# A minibinder on the sheet edge of a GCN5-related N-acetyltransferase

The target, a GCN5-related N-acetyltransferase sequence from Nitrincola: MQAKDMAAVWQVQCACYSDLLEPESELSLAAKRAASPETCFVALQQGQVCGYLIGMPWRFAEVPALNGAECQLPAQADCLYLHDMAIAPDLAGQGVGKLLFAAFRQSAVSLGFACLSLTAVGNAMSYWQQRGFTPHVLHLSDDKIAAYGGQVTYMYQEI

The starting 64-residue minibinder: MSEEERRIREIVEEYRRSADRSYEIVELDGRRYSALRYPTEDGGNKIYLTTDPEEVERVLEEVR

Co-folded model of the target and the binder:
């Protein structure tokens, strides 16, 4: 994922996130990519972005802020956090998502992380359980829960 | 293996000896694609999905 891909990445996000969840700003996505470019991925078909994954080094049992103008990585990260993954709706399926997740997992291994983490929204928990993630009980502030649309499950996987 | 898949493998193997790249065959909606993963100058990563050897050569030349 390059800086020049951010407009196309944001368009894929907008196409995937409907009235149920407001899309994160393009500026905020760009800040997360800039903080950790080696853990951010785009999939392209015929020169078009058809999917993306934004990952970043983070602390276990912490959830990053949405819509920040800057992204500051923690000084001591102990997991690779899967912040966002989206596939263009006309290519929706397990194939592109599996490719993006495999690349993310490989980067975590190469960077020396022993743990992956994410925050599953709504019905996404079963999707990530099939990929080896386990729920972890985490008490989030009401503001943070509301920012994720009110139904969130923190999940992790040791690798 | 199709003729296109063979040609793509040959192109990637030639380029791989001079650059760090990864390549695999993936199936999306019952169709086989070549998935090329490569790093970019800004430290990011791209995964290019194609069935066309000429497109592979163009992409690999552009990111040299």
């Amino acid at each position: 994922m390059q800086a020049k891909d951010m407009a196309a990445v944001w368009q894929v996000q907008c196409a995937c996130y409907s009235d149920l969840l407001e899309p994160e700003s393009e500026l905020s996505l760009a800040a997360k990519r800039a903080a950790s470019p080696e853990t951010c991925f785009v999939a392209l078909q015929q020169g078009q972005v058809c999917g993306y994954l934004i990952g970043m080094p983070w602390r276990f049992a912490e959830v990053p802020a949405l819509n920040g103008a800057e992204c500051q990585l923690p000084a001591q990260a102990d997991c690779l956090y899967l912040h966002d993954m989206a596939i263009a709706p006309d290519l929706a399926g397990q194939g592109v998502g599996k490719l993006l997740f495999a690349a993310f997992r490989q980067s975590a291994v190469s960077l020396g992380f022993a743990c992956l983490s994410l925050t599953a929204v709504g019905n996404a928990m079963s999707y990530w359980q099939q990929r080896g993630f386990t729920p972890h009980v985490l008490h989030l502030s009401d503001d943070k829960i509301a920012a994720y649309g009110g139904q969130v499950t923190y999940m992790y996987q040791e690798i | 293996m199709s003729e296109e898949e063979r040609r793509i493998r040959e192109i990637v193997e030639e380029y791989r000896r001079s650059a760090d790249r990864s390549y695999e065959i993936v199936e999306l909606d019952g169709r086989r694609y070549s998935a090329l993963r490569y790093p970019t100058e800004d430290g990011g990563n791209k995964i290019y999905l194609t069935t066309d050897p000429e497109e592979v050569e163009r992409v690999l030349e552009e990111v040299r």

The site centred on the target strand running from Cys40 to Gln45, which paired with the binder's third strand. On one side lay a target helix bearing Val96, Leu99, Leu100 and Ala103; on the other, the target's polar Gln2, Lys4, Asp5 and Arg33. Every structure and effect described here was predicted, and none was measured.

All swaps were in the binder, and each trial was compared with the best design so far, called the reference.

## Trial 1: Arg37→Leu

Arg37, on the second strand, lay against target Ala103 and hydrogen-bonded to Ser107. The swap was predicted to be roughly binding-neutral and was not kept. Leucine met target Phe41, and binder Asp29 reached target Gln94, perhaps offsetting the lost contacts.

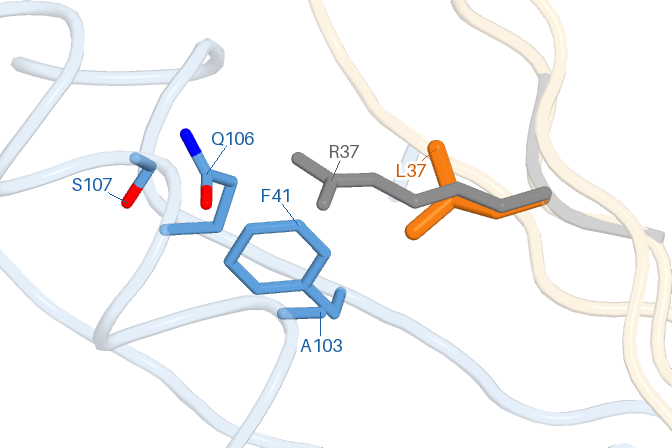
Arg37→Leu, old side chain gray and new orange, with target Phe41, Ala103 and Ser107 in blue. Throughout, dashed lines are the polar contacts of just the one model drawn; a bond that most other predictions lack is treated as absent in the text.

## Trial 2: Arg37→Met/Asn45→Leu

Arg37 touched the target helix, while third-strand Asn45 hydrogen-bonded to the backbone of target Met1, Glu38 and Val42 and rested on Phe41. The predicted effect on affinity was detrimental. No reliable complex emerged. Leucine's side chain cannot hydrogen-bond, a possible cause, though neither swap was tested alone.

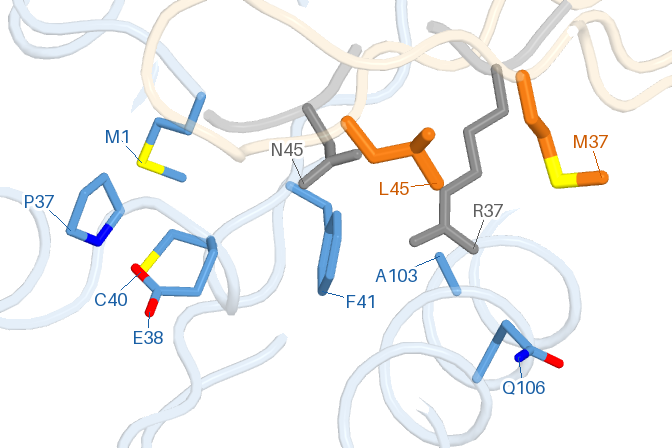
Arg37→Met/Asn45→Leu with target Glu38, Phe41 and Ala103.

## Trial 3: Lys46→Ile/Leu49→Ser

On the third strand, Lys46 formed a salt bridge with target Asp5 and a hydrogen bond with Gln2; binder Leu49 paired backbones with target Leu44. Relative to the reference, the variant was predicted to bind worse. Its placement was uncertain. Losing lysine's polar partners or leucine's nonpolar bulk could have been responsible.

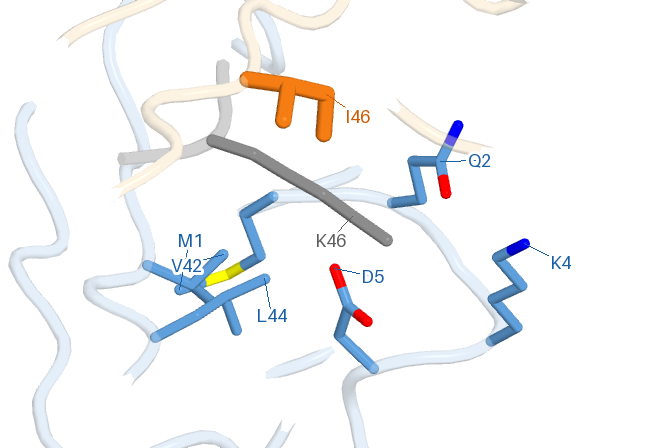
Lys46→Ile with target Gln2, Lys4 and Asp5.

## Trial 4: Ile47→Val

Ile47, on the third strand, paired with target Val42 and Leu44 and nestled against Ala43, Leu99 and Leu100. What the swap did to predicted binding was weaken it. The model gave no dependable arrangement, suggesting that even one carbon less left this hydrophobic patch underfilled.

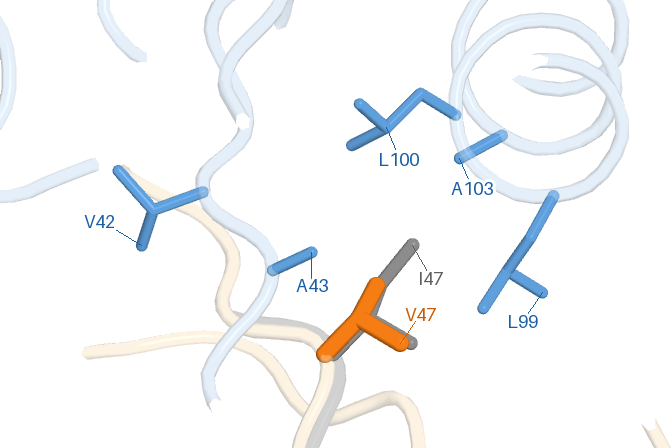
Ile47→Val with target Ala43, Leu99 and Leu100.

## Trial 5: Arg37→Tyr

Tyrosine replaced the arginine contacting target Ala103 and Ser107. Benchmarked against the reference, the variant ranked about equally for predicted binding and was set aside. The ring settled on target Leu99, which binder Ala35 no longer touched. As with leucine, arginine's contacts appeared replaceable.

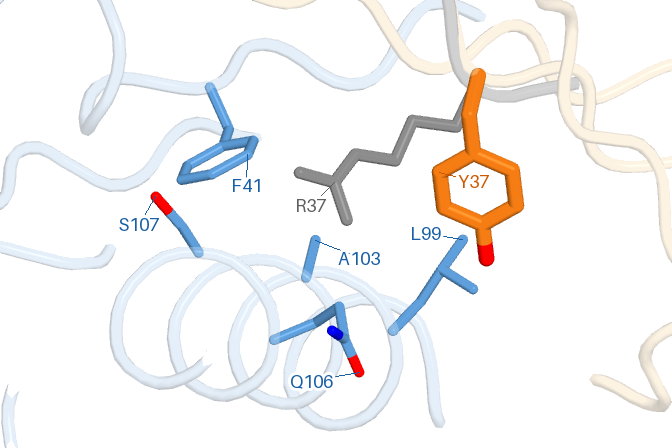
Arg37→Tyr with target Leu99, Ala103 and Ser107.

## Trial 6: Thr40→Tyr/Asn45→Arg

Second-strand Thr40 rested on target Gln2, and binder Asn45 bonded to the target backbone at Met1, Glu38 and Val42. The pair was a predicted loss for binding. No convincing bound structure remained. Either larger side chain might have crowded this end of the pairing.

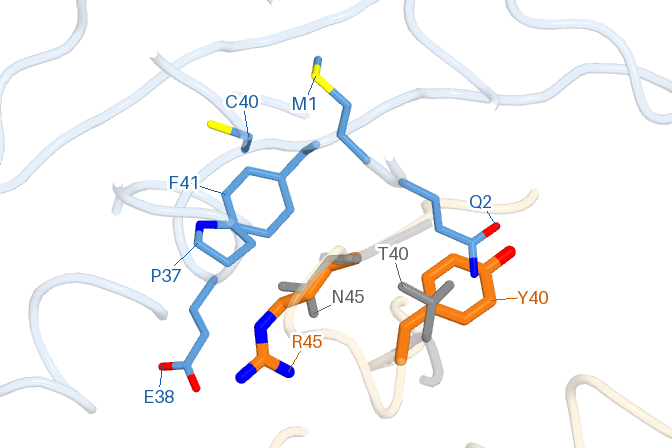
Thr40→Tyr/Asn45→Arg with target Gln2, Glu38 and Phe41.

## Trial 7: Thr40→Ser/Ile47→Arg

Thr40 touched target Gln2, while binder Ile47 faced target Leu99 and Leu100. The computed effect on affinity was unfavorable. The binder could not be placed reliably. Burying a charge among leucines was a likely cost, although serine may have contributed.

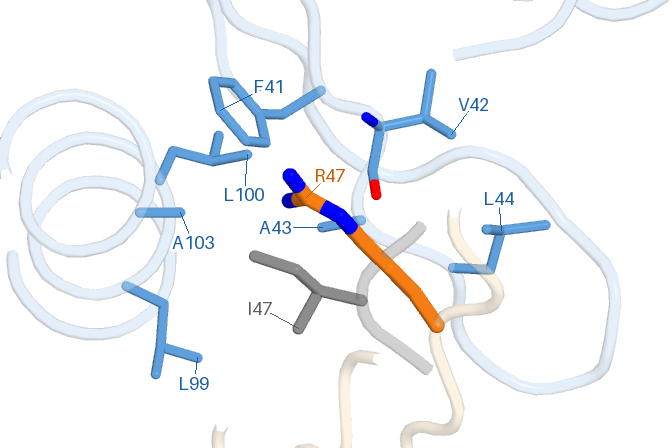
Ile47→Arg, laid onto the earlier design's pose, with target Ala43, Leu99 and Leu100.

## Trial 8: Leu49→Phe

Leu49 held target Leu44 through its backbone. Relative to the reference, the variant was expected to bind about the same, and it was not retained. Phenylalanine preserved the pairing and touched target Leu44, Gln45, Cys50, Val96 and Leu99. Why the extra packing brought no clear benefit was not evident.

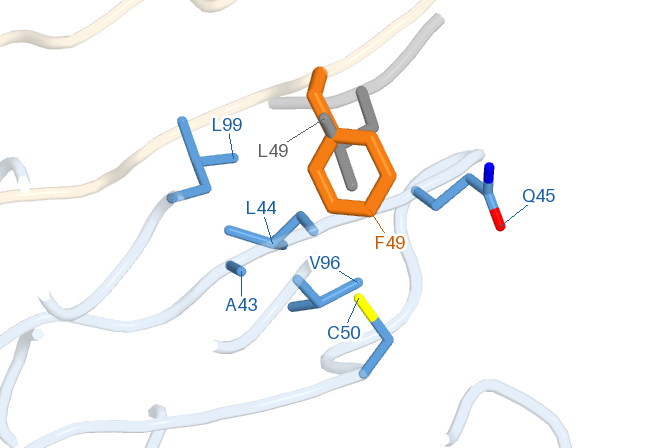
Leu49→Phe with target Leu44, Cys50, Val96 and Leu99.

## Trial 9: Gly43→Ala/Gly44→Ile

At the start of the third strand, Gly43 shared a backbone hydrogen bond with target Glu38, and binder Gly44 grazed target Met1, Pro37 and Cys40. The swaps left predicted binding much as it was and were not kept. Ala43 leaned on target Pro37, while new bonds from binder Asn45 to the target backbone may have balanced packing lost along the target helix.

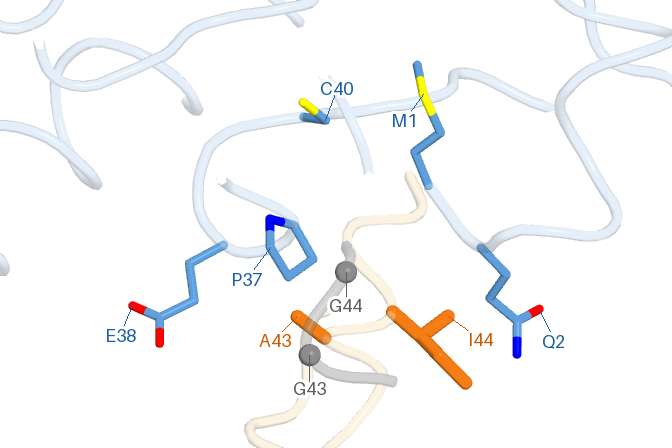
Gly43→Ala/Gly44→Ile with target Met1, Pro37 and Glu38.

## Trial 10: Leu28→Met/Pro39→Arg

First-strand Leu28 lay on target Gly95 and Val96; binder Pro39, on the second strand, had no lasting target contact. Benchmarked against the reference, the variant ranked far higher for predicted binding and became the new reference.

Met28 extended the packing to target Gln94, Arg39 only brushed target Glu38, and binder Asn45 gained a bond to the backbone of target Cys40. Some contacts lapsed, including binder Gly43's bond to target Glu38. Flexible methionine may have fitted the target loop better, while replacing proline restored a backbone NH and may have steadied the strand. Neither swap could be credited alone.

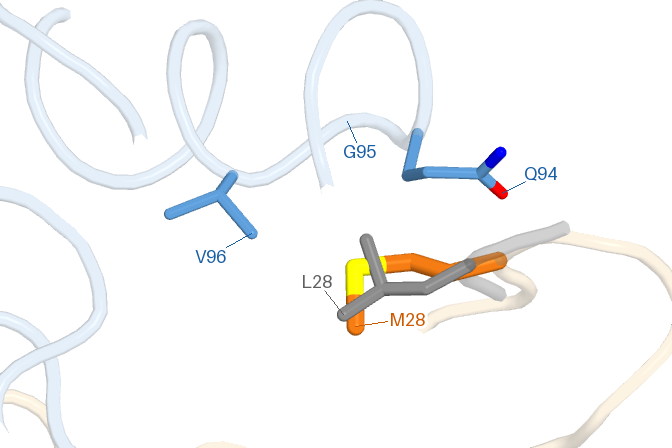
Leu28→Met with target Gln94, Gly95 and Val96.

## Trial 11: Ile47→Phe

In the new reference, Ile47 sat against target Leu99 and Leu100. The swap was a computed loss for binding. The ring added target Ala43 and Ala103, but binder Met28 left target Gly95, and binder Arg37 left the target helix. With valine also disfavored, the patch seemed to select for shape as well as hydrophobicity.

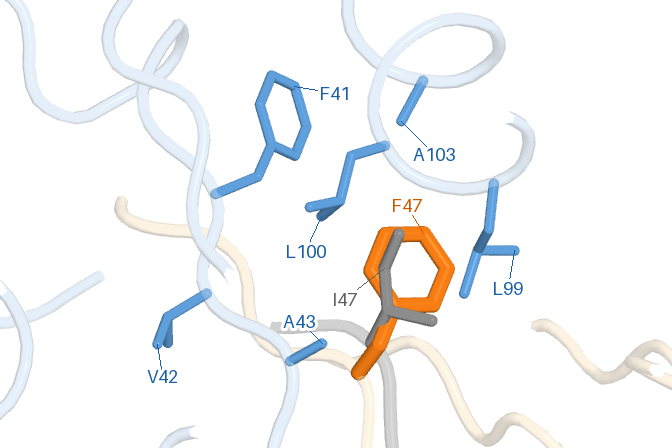
Ile47→Phe with target Ala43, Leu99, Leu100 and Ala103.

## Trial 12: Tyr33→Leu/Asp42→Glu

Second-strand Tyr33 hydrogen-bonded to target Gln45; Asp42, in a binder loop, touched target Gln2 and formed a salt bridge with Arg33. The modelled effect on affinity was detrimental. Glu42 kept both contacts and bonded to the backbone of target Ala3, whereas Leu33 scarcely reached target Gln45. Losing tyrosine was therefore a plausible but unproven cause.

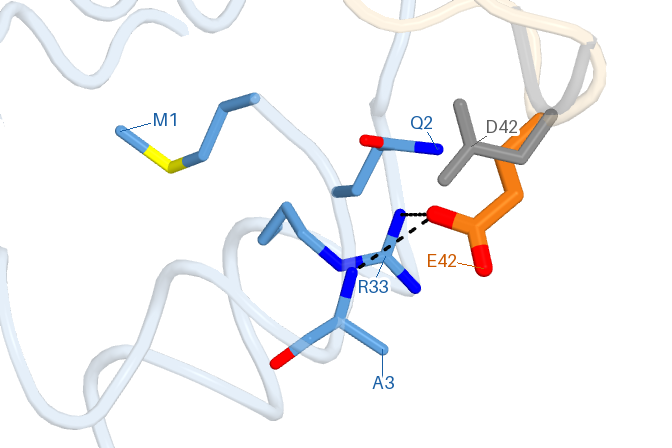
Asp42→Glu with target Gln2, Ala3 and Arg33.

## Trial 13: Tyr33→Ile/Gly44→Lys

Tyr33 bonded to target Gln45, and binder Gly44 skimmed target Met1, Pro37 and Cys40. Relative to the reference, the variant was predicted to bind far worse. It yielded no trustworthy complex. Removing the aromatic ring may again have hurt, but lysine's share could not be separated.

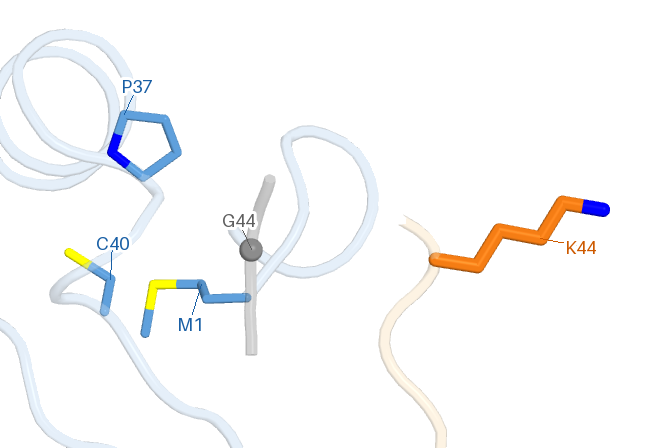
Gly44→Lys, laid onto the earlier design's pose, with target Met1, Pro37 and Cys40.

## Trial 14: Glu4→Arg

Glu4, on the binder's first helix, made no persistent target contact. What the swap did to predicted binding was strengthen it, and the variant became the reference.

Binder Arg4 and Ile8 met target Gln46, binder Ile11 met target Gly47, and binder Glu14 formed a salt bridge with target Lys4. Arginine's long side chain apparently helped bring the helix onto this target turn, outweighing contacts lost by binder Val26, Tyr33 and Arg37.

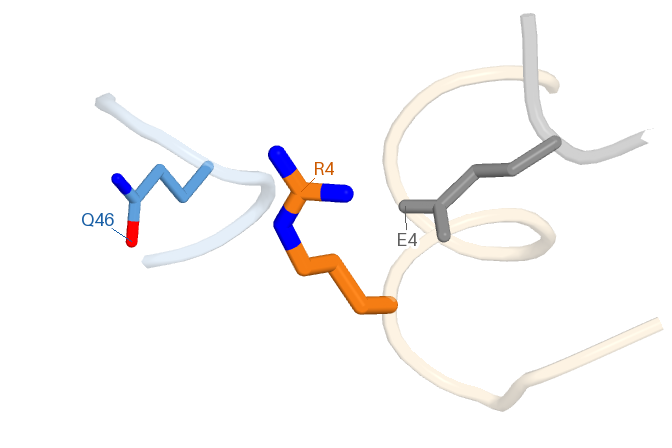
Glu4→Arg with target Gln46, the old binder laid onto the new pose.

## Trial 15: Gly43→Asn

In this reference, Gly43 again bonded to the backbone of target Glu38. Benchmarked against it, the variant ranked lower for predicted binding. Asn43 rested on target Pro37 instead, and the binder helix lost packing on target Gln46 and Gly47. Since alanine had been tolerated in an earlier pair, the helix contacts may have mattered more than the bond.

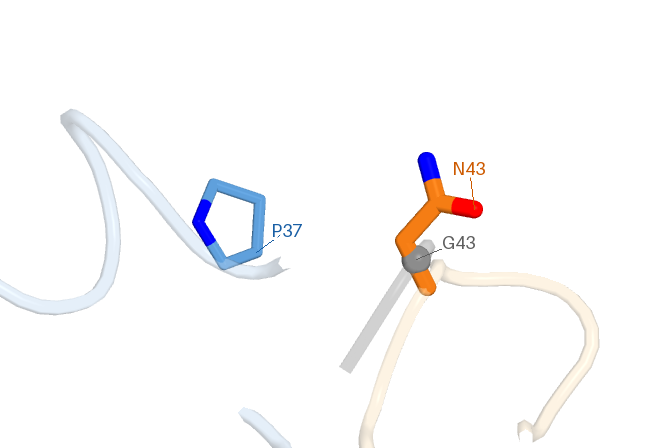
Gly43→Asn with target Pro37.

## Trial 16: Asp42→Glu/Gly43→Lys

Asp42 engaged target Gln2 and Arg33, next to binder Gly43's bond with target Glu38. The pair was a large predicted loss for binding. Glu42 made a backbone hydrogen bond to target Gln2, which Lys43 hardly touched; the salt bridge, the Glu38 bond and helix packing on the target turn were lost. Glutamate had preserved that bridge in trial 12, so lysine or the combination probably disturbed the loop.

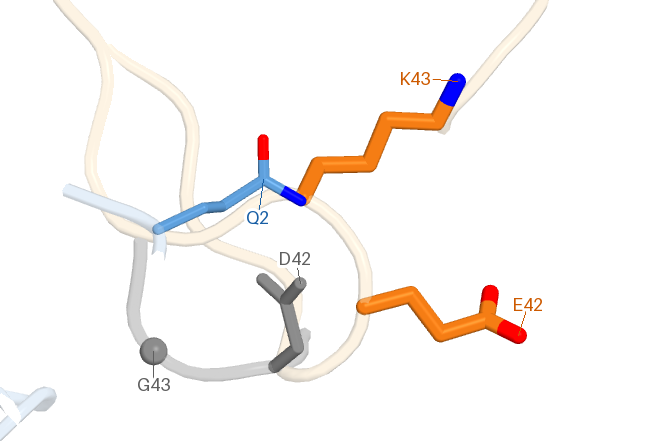
Asp42→Glu/Gly43→Lys with target Gln2, the old binder laid onto the new pose.

## Trial 17: Glu14→Leu/Met28→His

Glu14 paired with target Lys4, and binder Met28 now lay on target Gly95 and Leu99. The expected effect on affinity was strongly detrimental. Leu14 found no stable partner, and His28 shifted to target Gly93 and Gln94. Binder Arg4, Ile8 and Ile11 left the target turn, although binder Arg7 reached it. Either the missing charge or the more polar ring could have been to blame.

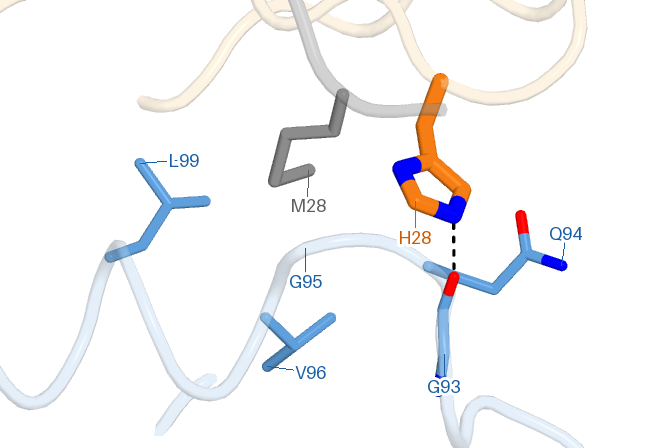
Met28→His with target Gly93, Gln94, Gly95 and Leu99.

## Trial 18: Asp29→Ser

Asp29, in a binder loop, rested against target Gln94. Relative to the reference, the variant was predicted to bind about the same and was not adopted. Serine added hydrogen bonds to the backbone of target Gly93 and Gln94, which perhaps merely replaced bonds to water.

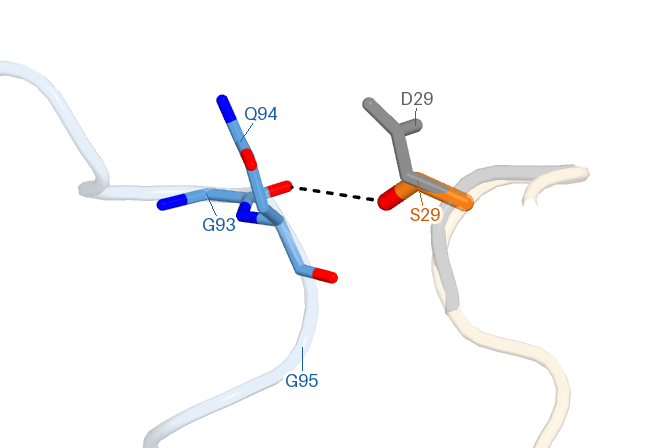
Asp29→Ser with target Gly93, Gln94 and Gly95.

## Trial 19: Tyr48→Ile

Tyr48, on the third strand, covered target Leu44 and Gln45. The swap weakened modelled binding. Isoleucine kept only Leu44, and binder Arg4, Ile8 and Ile11 lost the target turn as second-strand contacts returned. The broad ring may have supported the arrangement that engaged the helix.

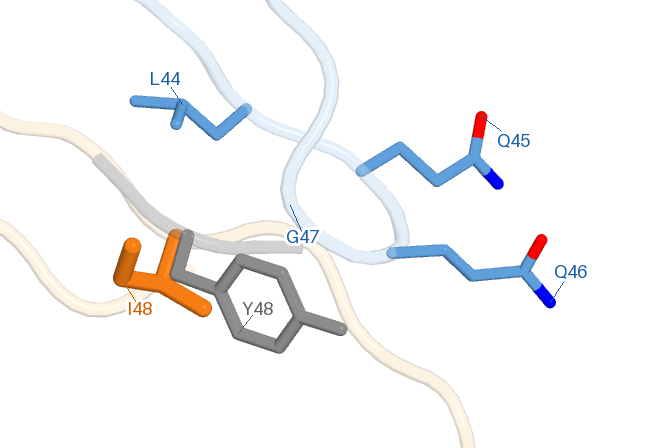
Tyr48→Ile with target Leu44, Gln45, Gln46 and Gly47.

## The final design: Glu4→Arg/Leu28→Met/Pro39→Arg

The best design came from trial 14. It ranked far above the start for predicted binding, with a confidently modelled interface.

Its sequence: MSERERRIREIVEEYRRSADRSYEIVEMDGRRYSALRYRTEDGGNKIYLTTDPEEVERVLEEVR

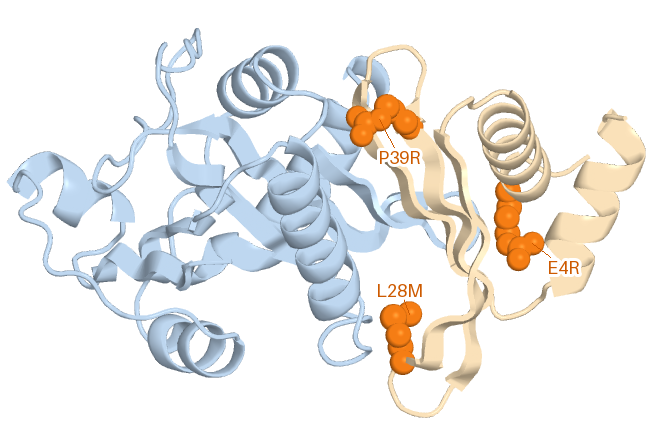
The final complex, target pale blue and binder pale orange, with side chains that differ from the start as orange spheres.

## What the target wants from a binder

The predictions favored a binder strand, Asn45 to Leu49, paired along the target's sheet edge. Isoleucine at 47 suited the patch around target Leu99 better than a smaller or an aromatic side chain, and tyrosine outranked isoleucine at 48. Paired swaps suggested keeping hydrogen-bonding Asn45, aromatic Tyr33, and positive Lys46 opposite target Asp5.

Around this core, they favored methionine at 28 together with arginine in place of proline at 39, and arginine at 4 with the helix against target Gln46 and Gly47. The best design also set acidic Glu10 and Glu14 against target Lys4, and its Asp42 against target Arg33.

The predictions argued against asparagine or lysine at binder position 43, a charge at 47, and swaps that drew the helix off the target turn. Positions 29, 37 and 49 tolerated the single swaps tried, but new contacts there brought no clear predicted gain.